Biochemist: The target is a GyrI-like domain-containing protein from the Bacteroidota/Chlorobiota group.

Its sequence is: METPGIVDLPEKVLVGLRINTTLAEDSAPALWGQFMPRRKHIANSIGQELYSVEVYPEGYFLETPQPSAVFEKWAAVEVAAHQEVTGFDTLMVPAGKYAVFVHKGPSHEFYKTAQYIFGVWLPTSGFVLDHRPHFEVMGPKYLGHLHPDSEEEIWVPVREALSL

The starting minibinder is: MTLKARRVQRLKYLLFYALRRFGSKKGNVPYFEKLEKLLEKKIKKYKGTPEEKEYKQLYNFVVMSKEEAKKASGDSESLKEALKYIIKALE

Predicted starting complex, target first:
């Protein structure tokens, strides 16, 4: 498993659809099923990447989250500047540091990637998790959830532990 | 925090990220039940130690997740693989 890149992400503007969900729900199929046919109507999109974003309410991580606690999931594309796009919502991703990992392989192997991030890398990285949006990027190397050669980026918001 | 306590905390993070990605289904309940029993034993074994807190936090998360999993029919193969990994790490 490769070490992550650390990226100082500038503020990013995403346009897409959002849904309220919980840890218990598998909401991605419904969300992406609504978004994919409509995404061509976002005329100001840049790049071909698709963004899956998790946005948590303030206080969500103060304790271990209840599985029934609500957060937002987004299906979106990047745009160059904040502009309302009729029929879509806009998400401003705040500037900040991200650790960027690549999940290679089918989705049922995700636990290996998660074990690396949280069991191997994070403990000795000098970073802690931050409450900013978590997101995944599906670019041209994403080949579907069953494909052994599929790649997606896992963007984990981090901050330096010493800043506390 | 001790090395063991940190390892338990990280299993909780793994479970969180697996649930976030896949949700949970009724077919996952037997795996949550196995975790619940393992964690009950760990809590008793580590009573009065720093590890007790982390085992209790993971236990509570597992029990709550089990109750939510009962509400949806089906089976998540991807969540099952994550749960099997966590079970093995605790055995």
């Amino acid at each position: 498993m490769e070490t992550p890149g650390i990226v100082d992400l500038p503020e990013k503007v995403l346009v897409g659809l959002r849904i309220n969900t919980t840890l218990a729900e598998d909401s991605a199929p419904a969300l992406w099923g609504q978004f994919m046919p409509r995404r061509k109507h976002i005329a100001n999109s840049i790049g071909q990447e698709l963004y899956s974003v998790e946005v948590y309410p303030e206080g969500y991580f103060l304790e271990t989250p209840q599985p029934s606690a609500v957060f937002e999931k987004w299906a979106a594309v990047e745009v160059a500047a904040h502009q309302e796009v009729t029929g879509f919502d806009t998400l401003m991703v705040p500037a900040g540091k991200y650790a960027v990992f690549v999940h290679k392989g089918p989705s049922h192997e995700f636990y290996k990637t998660a074990q690396y991030i949280f069991g191997v890398w994070l403990p000795t990285s000098g970073f802690v998790l931050d409450h900013r949006p978590h997101f995944e990027v599906m670019g041209p190397k994403y080949l579907g959830h069953l494909h052994p050669d599929s790649e997606e980026e896992i963007w984990v918001p981090v901050r330096e532990a010493l800043s506390l | 925090m001790t090395l063991k306590a940190r390892r338990v905390q990280r299993l909780k993070y793994l479970l969180f990220y697996a649930l976030r990605r896949f949700g949970s289904k009724k077919g996952n309940v037997p795996y949550f039940e196995k975790l619940e029993k393992l964690l009950e034993k760990k809590i008793k074994k580590y009573k009065g130690t720093p590890e007790e807190k982390e085992y209790k936090q993971l236990y509570n998360f597992v029990v709550m997740s089990k109750e939510e999993a009962k509400k949806a029919s089906g089976d998540s193969e991807s969540l099952k693989e994550a749960l099997k990994y966590i079970i093995k790490a605790l055995e």

Structural biologist: Every structure and every effect on binding here is computed rather than measured.

Biochemist: What is Y85W, in the binder's fourth helix, likely to do to binding?

Structural biologist: Next to nothing, the prediction says. Tyr85 rests against the target's Tyr111 and Gln115 and hydrogen-bonds to the latter. Tryptophan finds no lasting contact, although binder Ala82 now meets Tyr111. The tyrosine's contacts seem dispensable, and the starting sequence remains the working design.

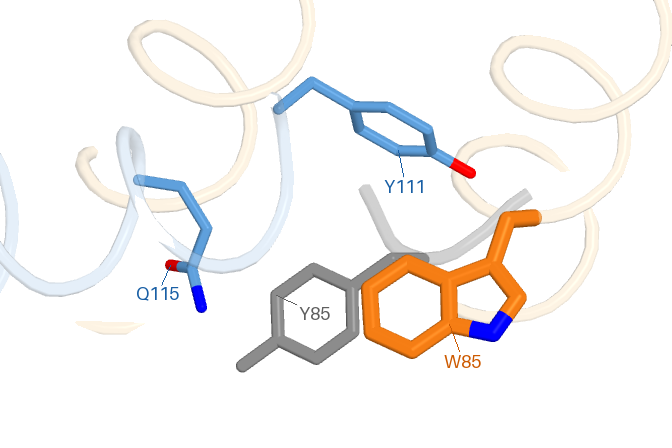
Y85W beside target Tyr111 and Gln115, with the old side chain gray, the new one orange and target residues blue. Here and below, any dashes link polar atoms that lie close in one sampled model; some don't hold up in repeat predictions, and the text doesn't count them.

Biochemist: Does R20D, in the first helix, tend to improve or spoil binding?

Structural biologist: It is predicted to spoil it badly. Arg20 forms salt bridges with target Glu54 and Glu136, hydrogen-bonds to His134 and touches Leu23 and Phe71. The mutant cannot be placed reliably on the target, plausibly because a short, negative side chain now faces those glutamates.

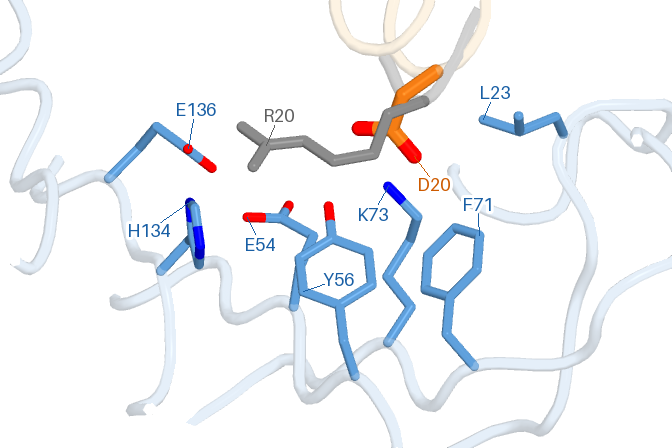
R20D with target Leu23, Glu54, Phe71, His134 and Glu136.

Biochemist: Is K12Q, in the same helix, expected to keep, gain or lose binding?

Structural biologist: It is expected to keep it. Lys12 lies against target Thr64 and hydrogen-bonds to it, whereas glutamine only grazes it, so that bond appears to matter little. With no gain, the lysine stays.

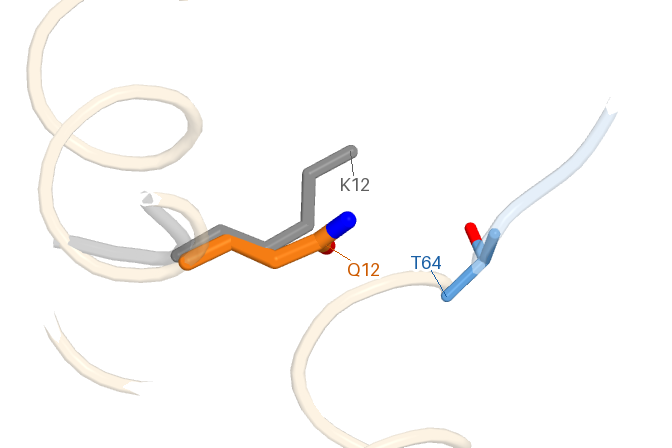
K12Q beside target Thr64.

Biochemist: Is the mutant with F61Y in the third helix and E81F in the fourth a weaker or stronger partner?

Structural biologist: Much weaker, as modelled. Tyrosine keeps binder Phe61's contacts with target Leu23, Thr64 and Pro67 and adds Gln66. Phenylalanine at 81 keeps target Tyr111 and adds His108. Binder Tyr17 loses touch with target Phe110, but the contacts don't explain so large a drop, and neither mutation can be singled out.

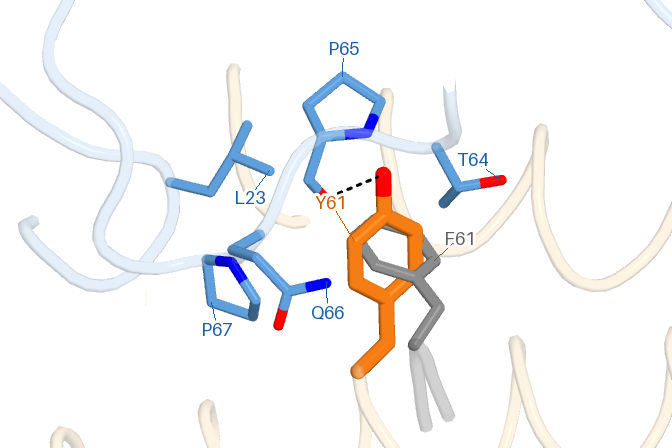
F61Y among target Leu23, Thr64, Gln66 and Pro67.

Biochemist: What is E68Y, in the third helix, likely to do?

Structural biologist: Diminish binding, by the prediction. Glu68 sits against target Ala24 and Pro67. Tyrosine keeps Ala24 but trades Pro67 for target Ser68, so the ring may fit poorly between these loops.

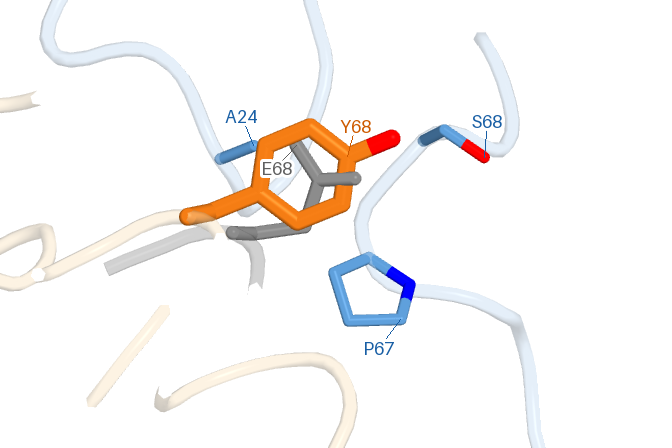
E68Y with target Ala24, Pro67 and Ser68.

Biochemist: Does R20W improve binding or spoil it?

Structural biologist: It severely spoils predicted binding, leaving no trustworthy model of the complex. Tryptophan is large but has no positive charge to offer target Glu54 and Glu136, which suggests that bulk cannot replace arginine's salt bridges.

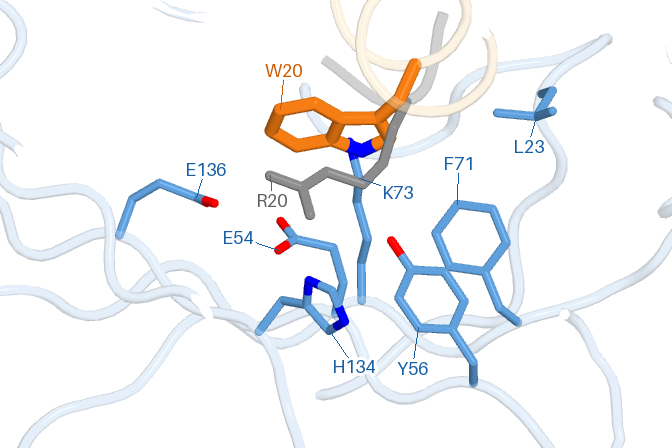
R20W among target Leu23, Glu54, Phe71, His134 and Glu136.

Biochemist: Should K12L keep, gain or lose binding?

Structural biologist: It is expected to lose binding. Leucine still touches target Thr64 but cannot hydrogen-bond through its side chain. Glutamine gives up that bond harmlessly, so the cause may be a preference for a polar residue, or shifts elsewhere: binder Tyr17 leaves target Phe110, and binder Glu68 leaves target Pro67.

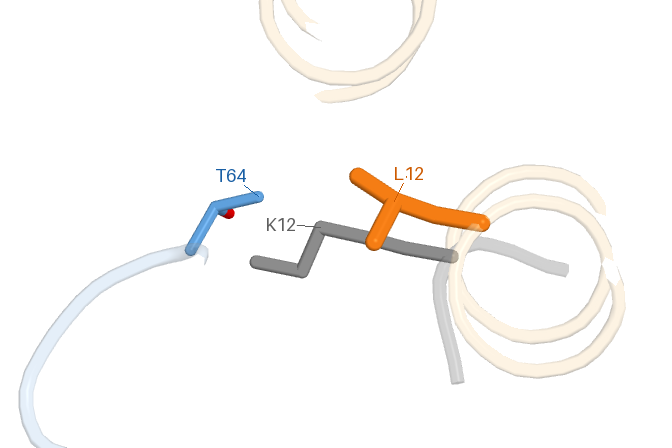
K12L next to target Thr64.

Biochemist: Does E68N make a weaker or stronger partner?

Structural biologist: Weaker, according to the model. The shorter, neutral asparagine reaches target Ala24 but not Pro67. Binder Arg20 also loses its contacts with target Leu23, Phe71 and His134, which may add to the cost.

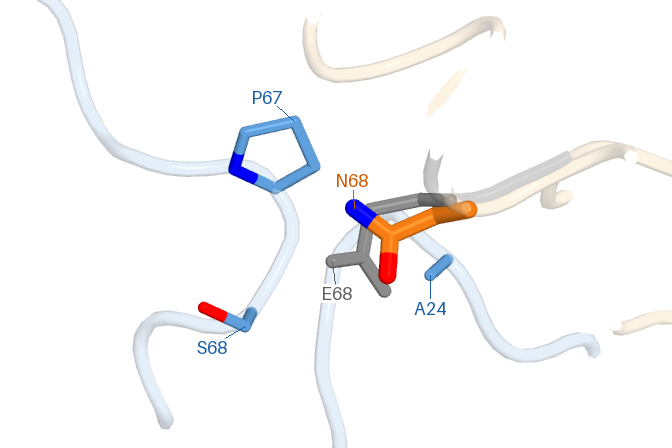
E68N near target Ala24, Pro67 and Ser68.

Biochemist: And what is the likely effect of E68D?

Structural biologist: Predicted binding diminishes. Aspartate preserves the charge and the contact with target Ala24, yet misses Pro67, as tyrosine and asparagine do. I infer that glutamate's length and shape matter more than charge alone. In all three mutants, binder Lys25 gains a salt bridge to target Asp26 without making up the loss.

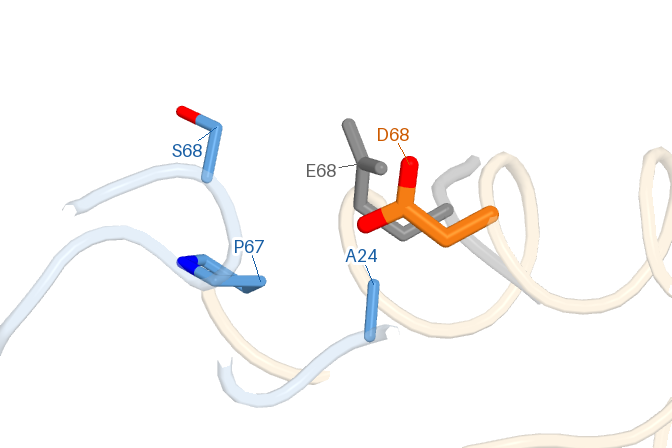
E68D alongside target Ala24, Pro67 and Ser68.

Biochemist: Do F16Y in the first helix and S65M in the third together improve or spoil binding?

Structural biologist: They are predicted to improve it, and both enter the working design. Ser65 only brushes target Pro67, while the longer, nonpolar methionine settles against Ala24 and Pro67. Tyr16 keeps the target's Phe61 and Pro65 but gives up Leu23, Tyr56 and Tyr60. Binder Ser24 also gains a hydrogen bond to the backbone of target Ala24. Methionine may be filling a gap, but the credit belongs to the pair.

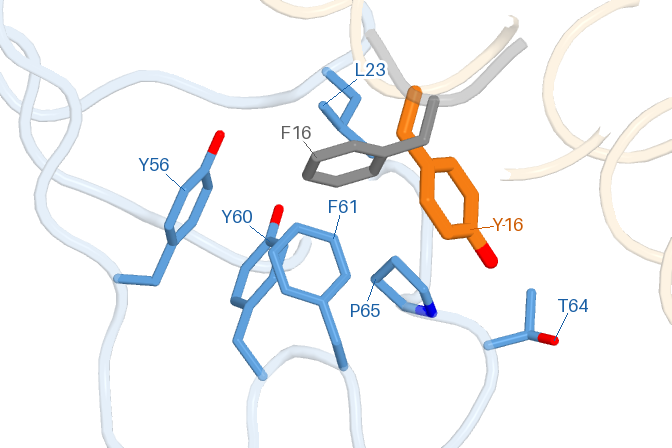
F16Y among target Leu23, Tyr56, Tyr60, Phe61 and Pro65.

Biochemist: From there, is Y16M with G23H expected to keep, gain or lose binding?

Structural biologist: Computed binding holds about level, so neither is adopted. Met16 keeps target Phe61 and Pro65 and adds Tyr60. In the loop after the first helix, His23 leans on target Asp26, which glycine hardly reaches. Binder Leu19 meanwhile loses target Leu23, so gains and losses may cancel.

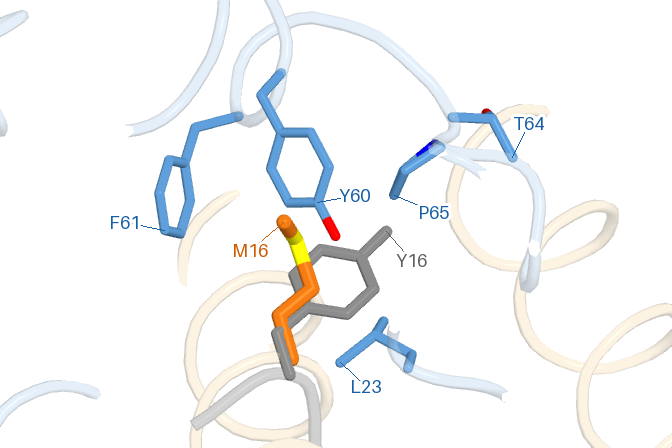
Y16M with target Tyr60, Phe61 and Pro65.

Biochemist: Is the mutant combining L14Y, in the first helix, with Y85F weaker or stronger?

Structural biologist: Far weaker, in the prediction. Leu14 nestles against target Ala114 and Gln115. Tyrosine keeps both, adds Phe118, and hydrogen-bonds to Gln115 and the backbone of Tyr111. Phe85 still touches target Gln115 but loses Tyr85's hydrogen bond to it and the contact with Tyr111. Elsewhere, binder Arg10 and Phe22 lose contacts. A bigger residue at 14 might displace the helix, but this pair alone cannot show that.

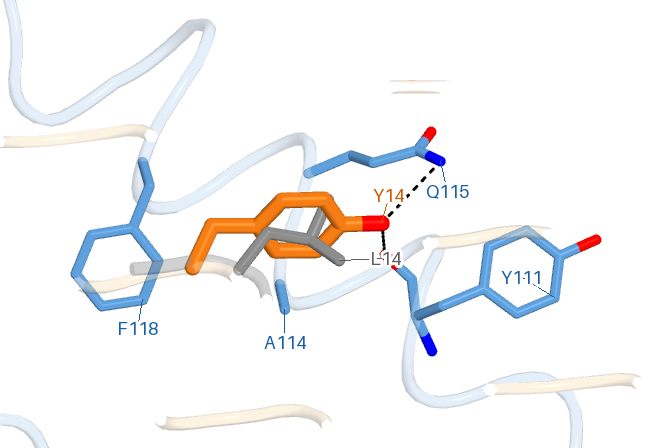
L14Y with target Tyr111, Ala114, Gln115 and Phe118.

Biochemist: What is Y17K, also in the first helix, likely to do?

Structural biologist: Greatly diminish predicted binding. Tyr17 fits against target Phe110, Phe118 and His134 and hydrogen-bonds to the histidine. With lysine, no convincing bound arrangement emerges, probably because a flexible, charged chain suits this aromatic pocket poorly.

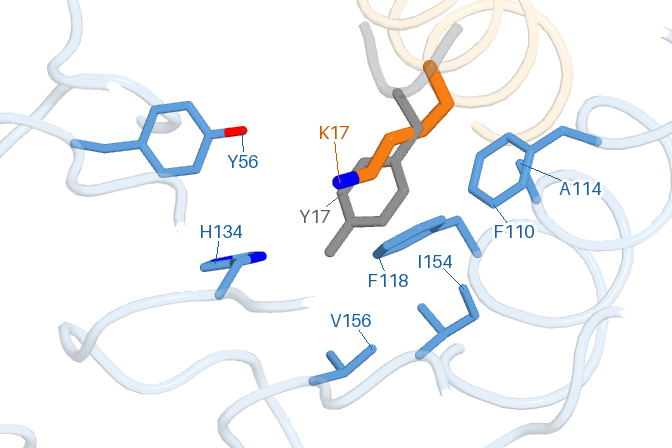
Y17K among target Phe110, Phe118 and His134.

Biochemist: Does R20Y tend to help or harm binding?

Structural biologist: It is predicted to harm it greatly. In the working design, Arg20 still pairs with target Glu54 and Glu136, and with tyrosine the binder's placement becomes uncertain. Aspartate, tryptophan and tyrosine all fare alike, pointing to a need for a long, positive side chain.

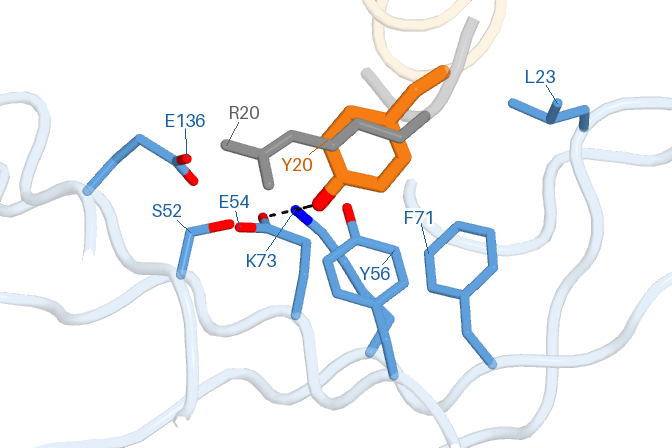
R20Y with target Glu54, Tyr56, Lys73 and Glu136.

Biochemist: Would R10G, earlier in that helix, keep, gain or lose binding?

Structural biologist: It is expected to gain binding, and it joins the working design. Arg10 lies against target Phe118 and Pro123, while glycine scarcely meets Phe118. However, binder Arg6 and Arg7 now reach Pro123, and Arg6 hydrogen-bonds to its backbone. Removing a long side chain may let this end of the helix approach more closely, outweighing losses such as the backbone bond between binder Ser24 and target Ala24.

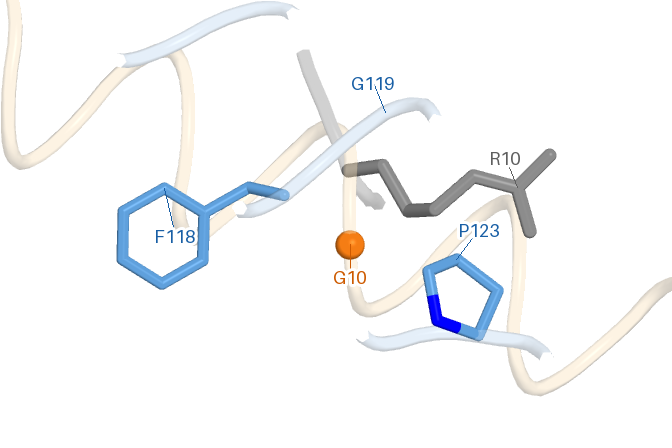
R10G beside target Phe118, Gly119 and Pro123.

Biochemist: Does Y85F alone now make a weaker or stronger partner?

Structural biologist: Apparently neither, as modelled, so tyrosine stays. Both rings contact target Gln115 and Gly119, and the hydroxyl seems unnecessary. That casts suspicion on L14Y in the earlier pair, although the working design differs between the two comparisons.

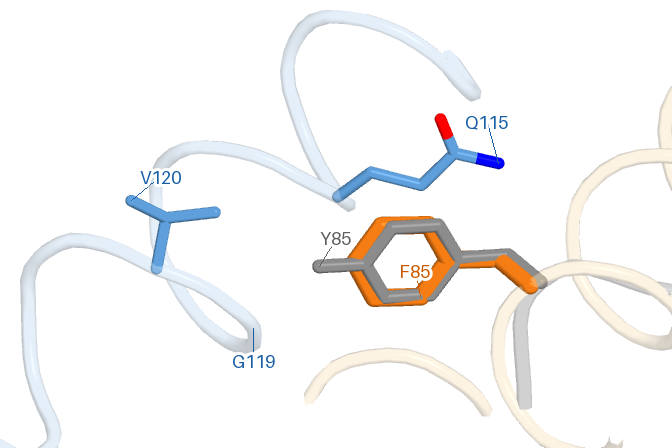
Y85F near target Gln115, Gly119 and Val120.

Biochemist: What are F61N and S78L together likely to do?

Structural biologist: Sharply diminish computed binding. Binder Phe61 covers target Leu23, Thr64 and Pro65, whereas the small, polar asparagine only skims the last two. In the fourth helix, Ser78 hydrogen-bonds to the backbone of target His108, and leucine touches that residue without the bond. Either loss, or both, could be responsible.

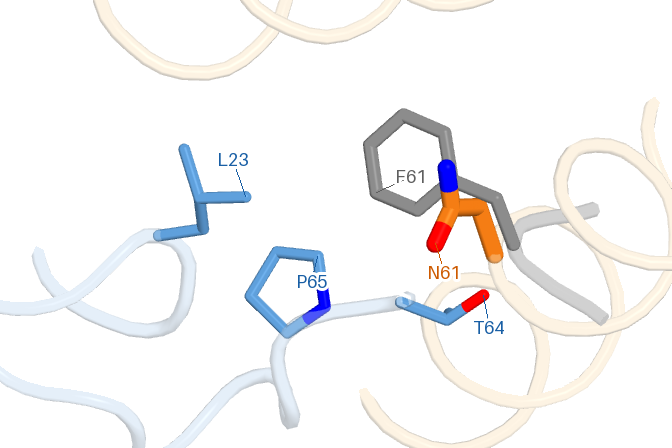
F61N with target Leu23, Thr64 and Pro65.

Biochemist: Does R21E in the first helix, with Q57E in the third, improve or spoil binding?

Structural biologist: It seems to do neither in the prediction, and the pair is not carried forward. Glu21 retains target Phe110 but loses arginine's salt bridge to Glu152 and hydrogen bond to Ser107. Glu57 keeps a backbone hydrogen bond to target Thr64 but lets go of Glu63. Binder Arg20 gains target Phe71, though the contacts don't make clear why these losses cost so little.

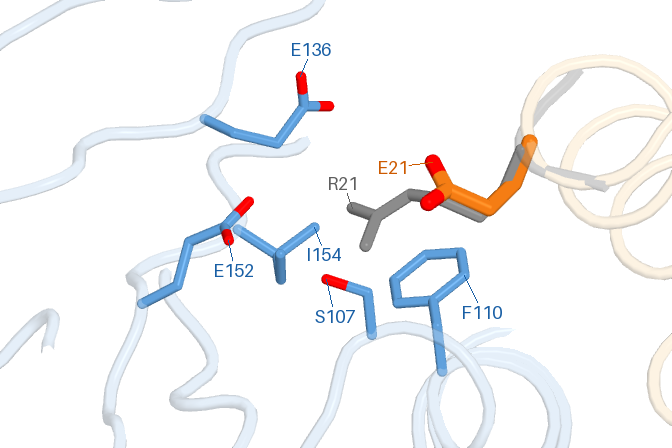
R21E among target Ser107, Phe110 and Glu152.

Biochemist: Which design comes out best overall?

Structural biologist: The one carrying R10G, F16Y and S65M. It is predicted to bind far better than the start, and its interface is modelled with confidence.

Its sequence is: MTLKARRVQGLKYLLYYALRRFGSKKGNVPYFEKLEKLLEKKIKKYKGTPEEKEYKQLYNFVVMMKEEAKKASGDSESLKEALKYIIKALE

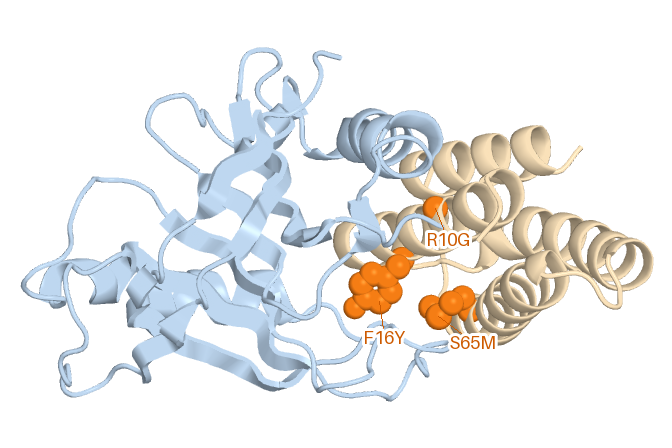
The whole final complex, with the target pale blue, the binder pale orange and the side chains that differ from the start as orange spheres.

Biochemist: So what does this target want from a binder?

Structural biologist: The predictions favor a first helix anchored by arginine at 20, facing target Glu54 and Glu136, and tyrosine at 17, among target Phe110, Phe118 and His134. They prefer glycine to arginine at 10. They also favor tyrosine at 16 together with methionine at 65. In the final complex, that tyrosine hydrogen-bonds to target Tyr56 and Tyr60, and the methionine meets target Leu23 and Pro67. Glutamate suits 68, where it reaches the same proline, and a polar side chain suits 12. Position 85 accepts other aromatic rings, and the salt bridge from 21 appears optional.

The predictions argue against acidic or aromatic residues at 20, lysine at 17, leucine at 12, and shorter side chains or tyrosine at 68. They also support keeping binder Leu14, Phe61, Ser78 and Glu81, though that evidence comes only from paired mutations.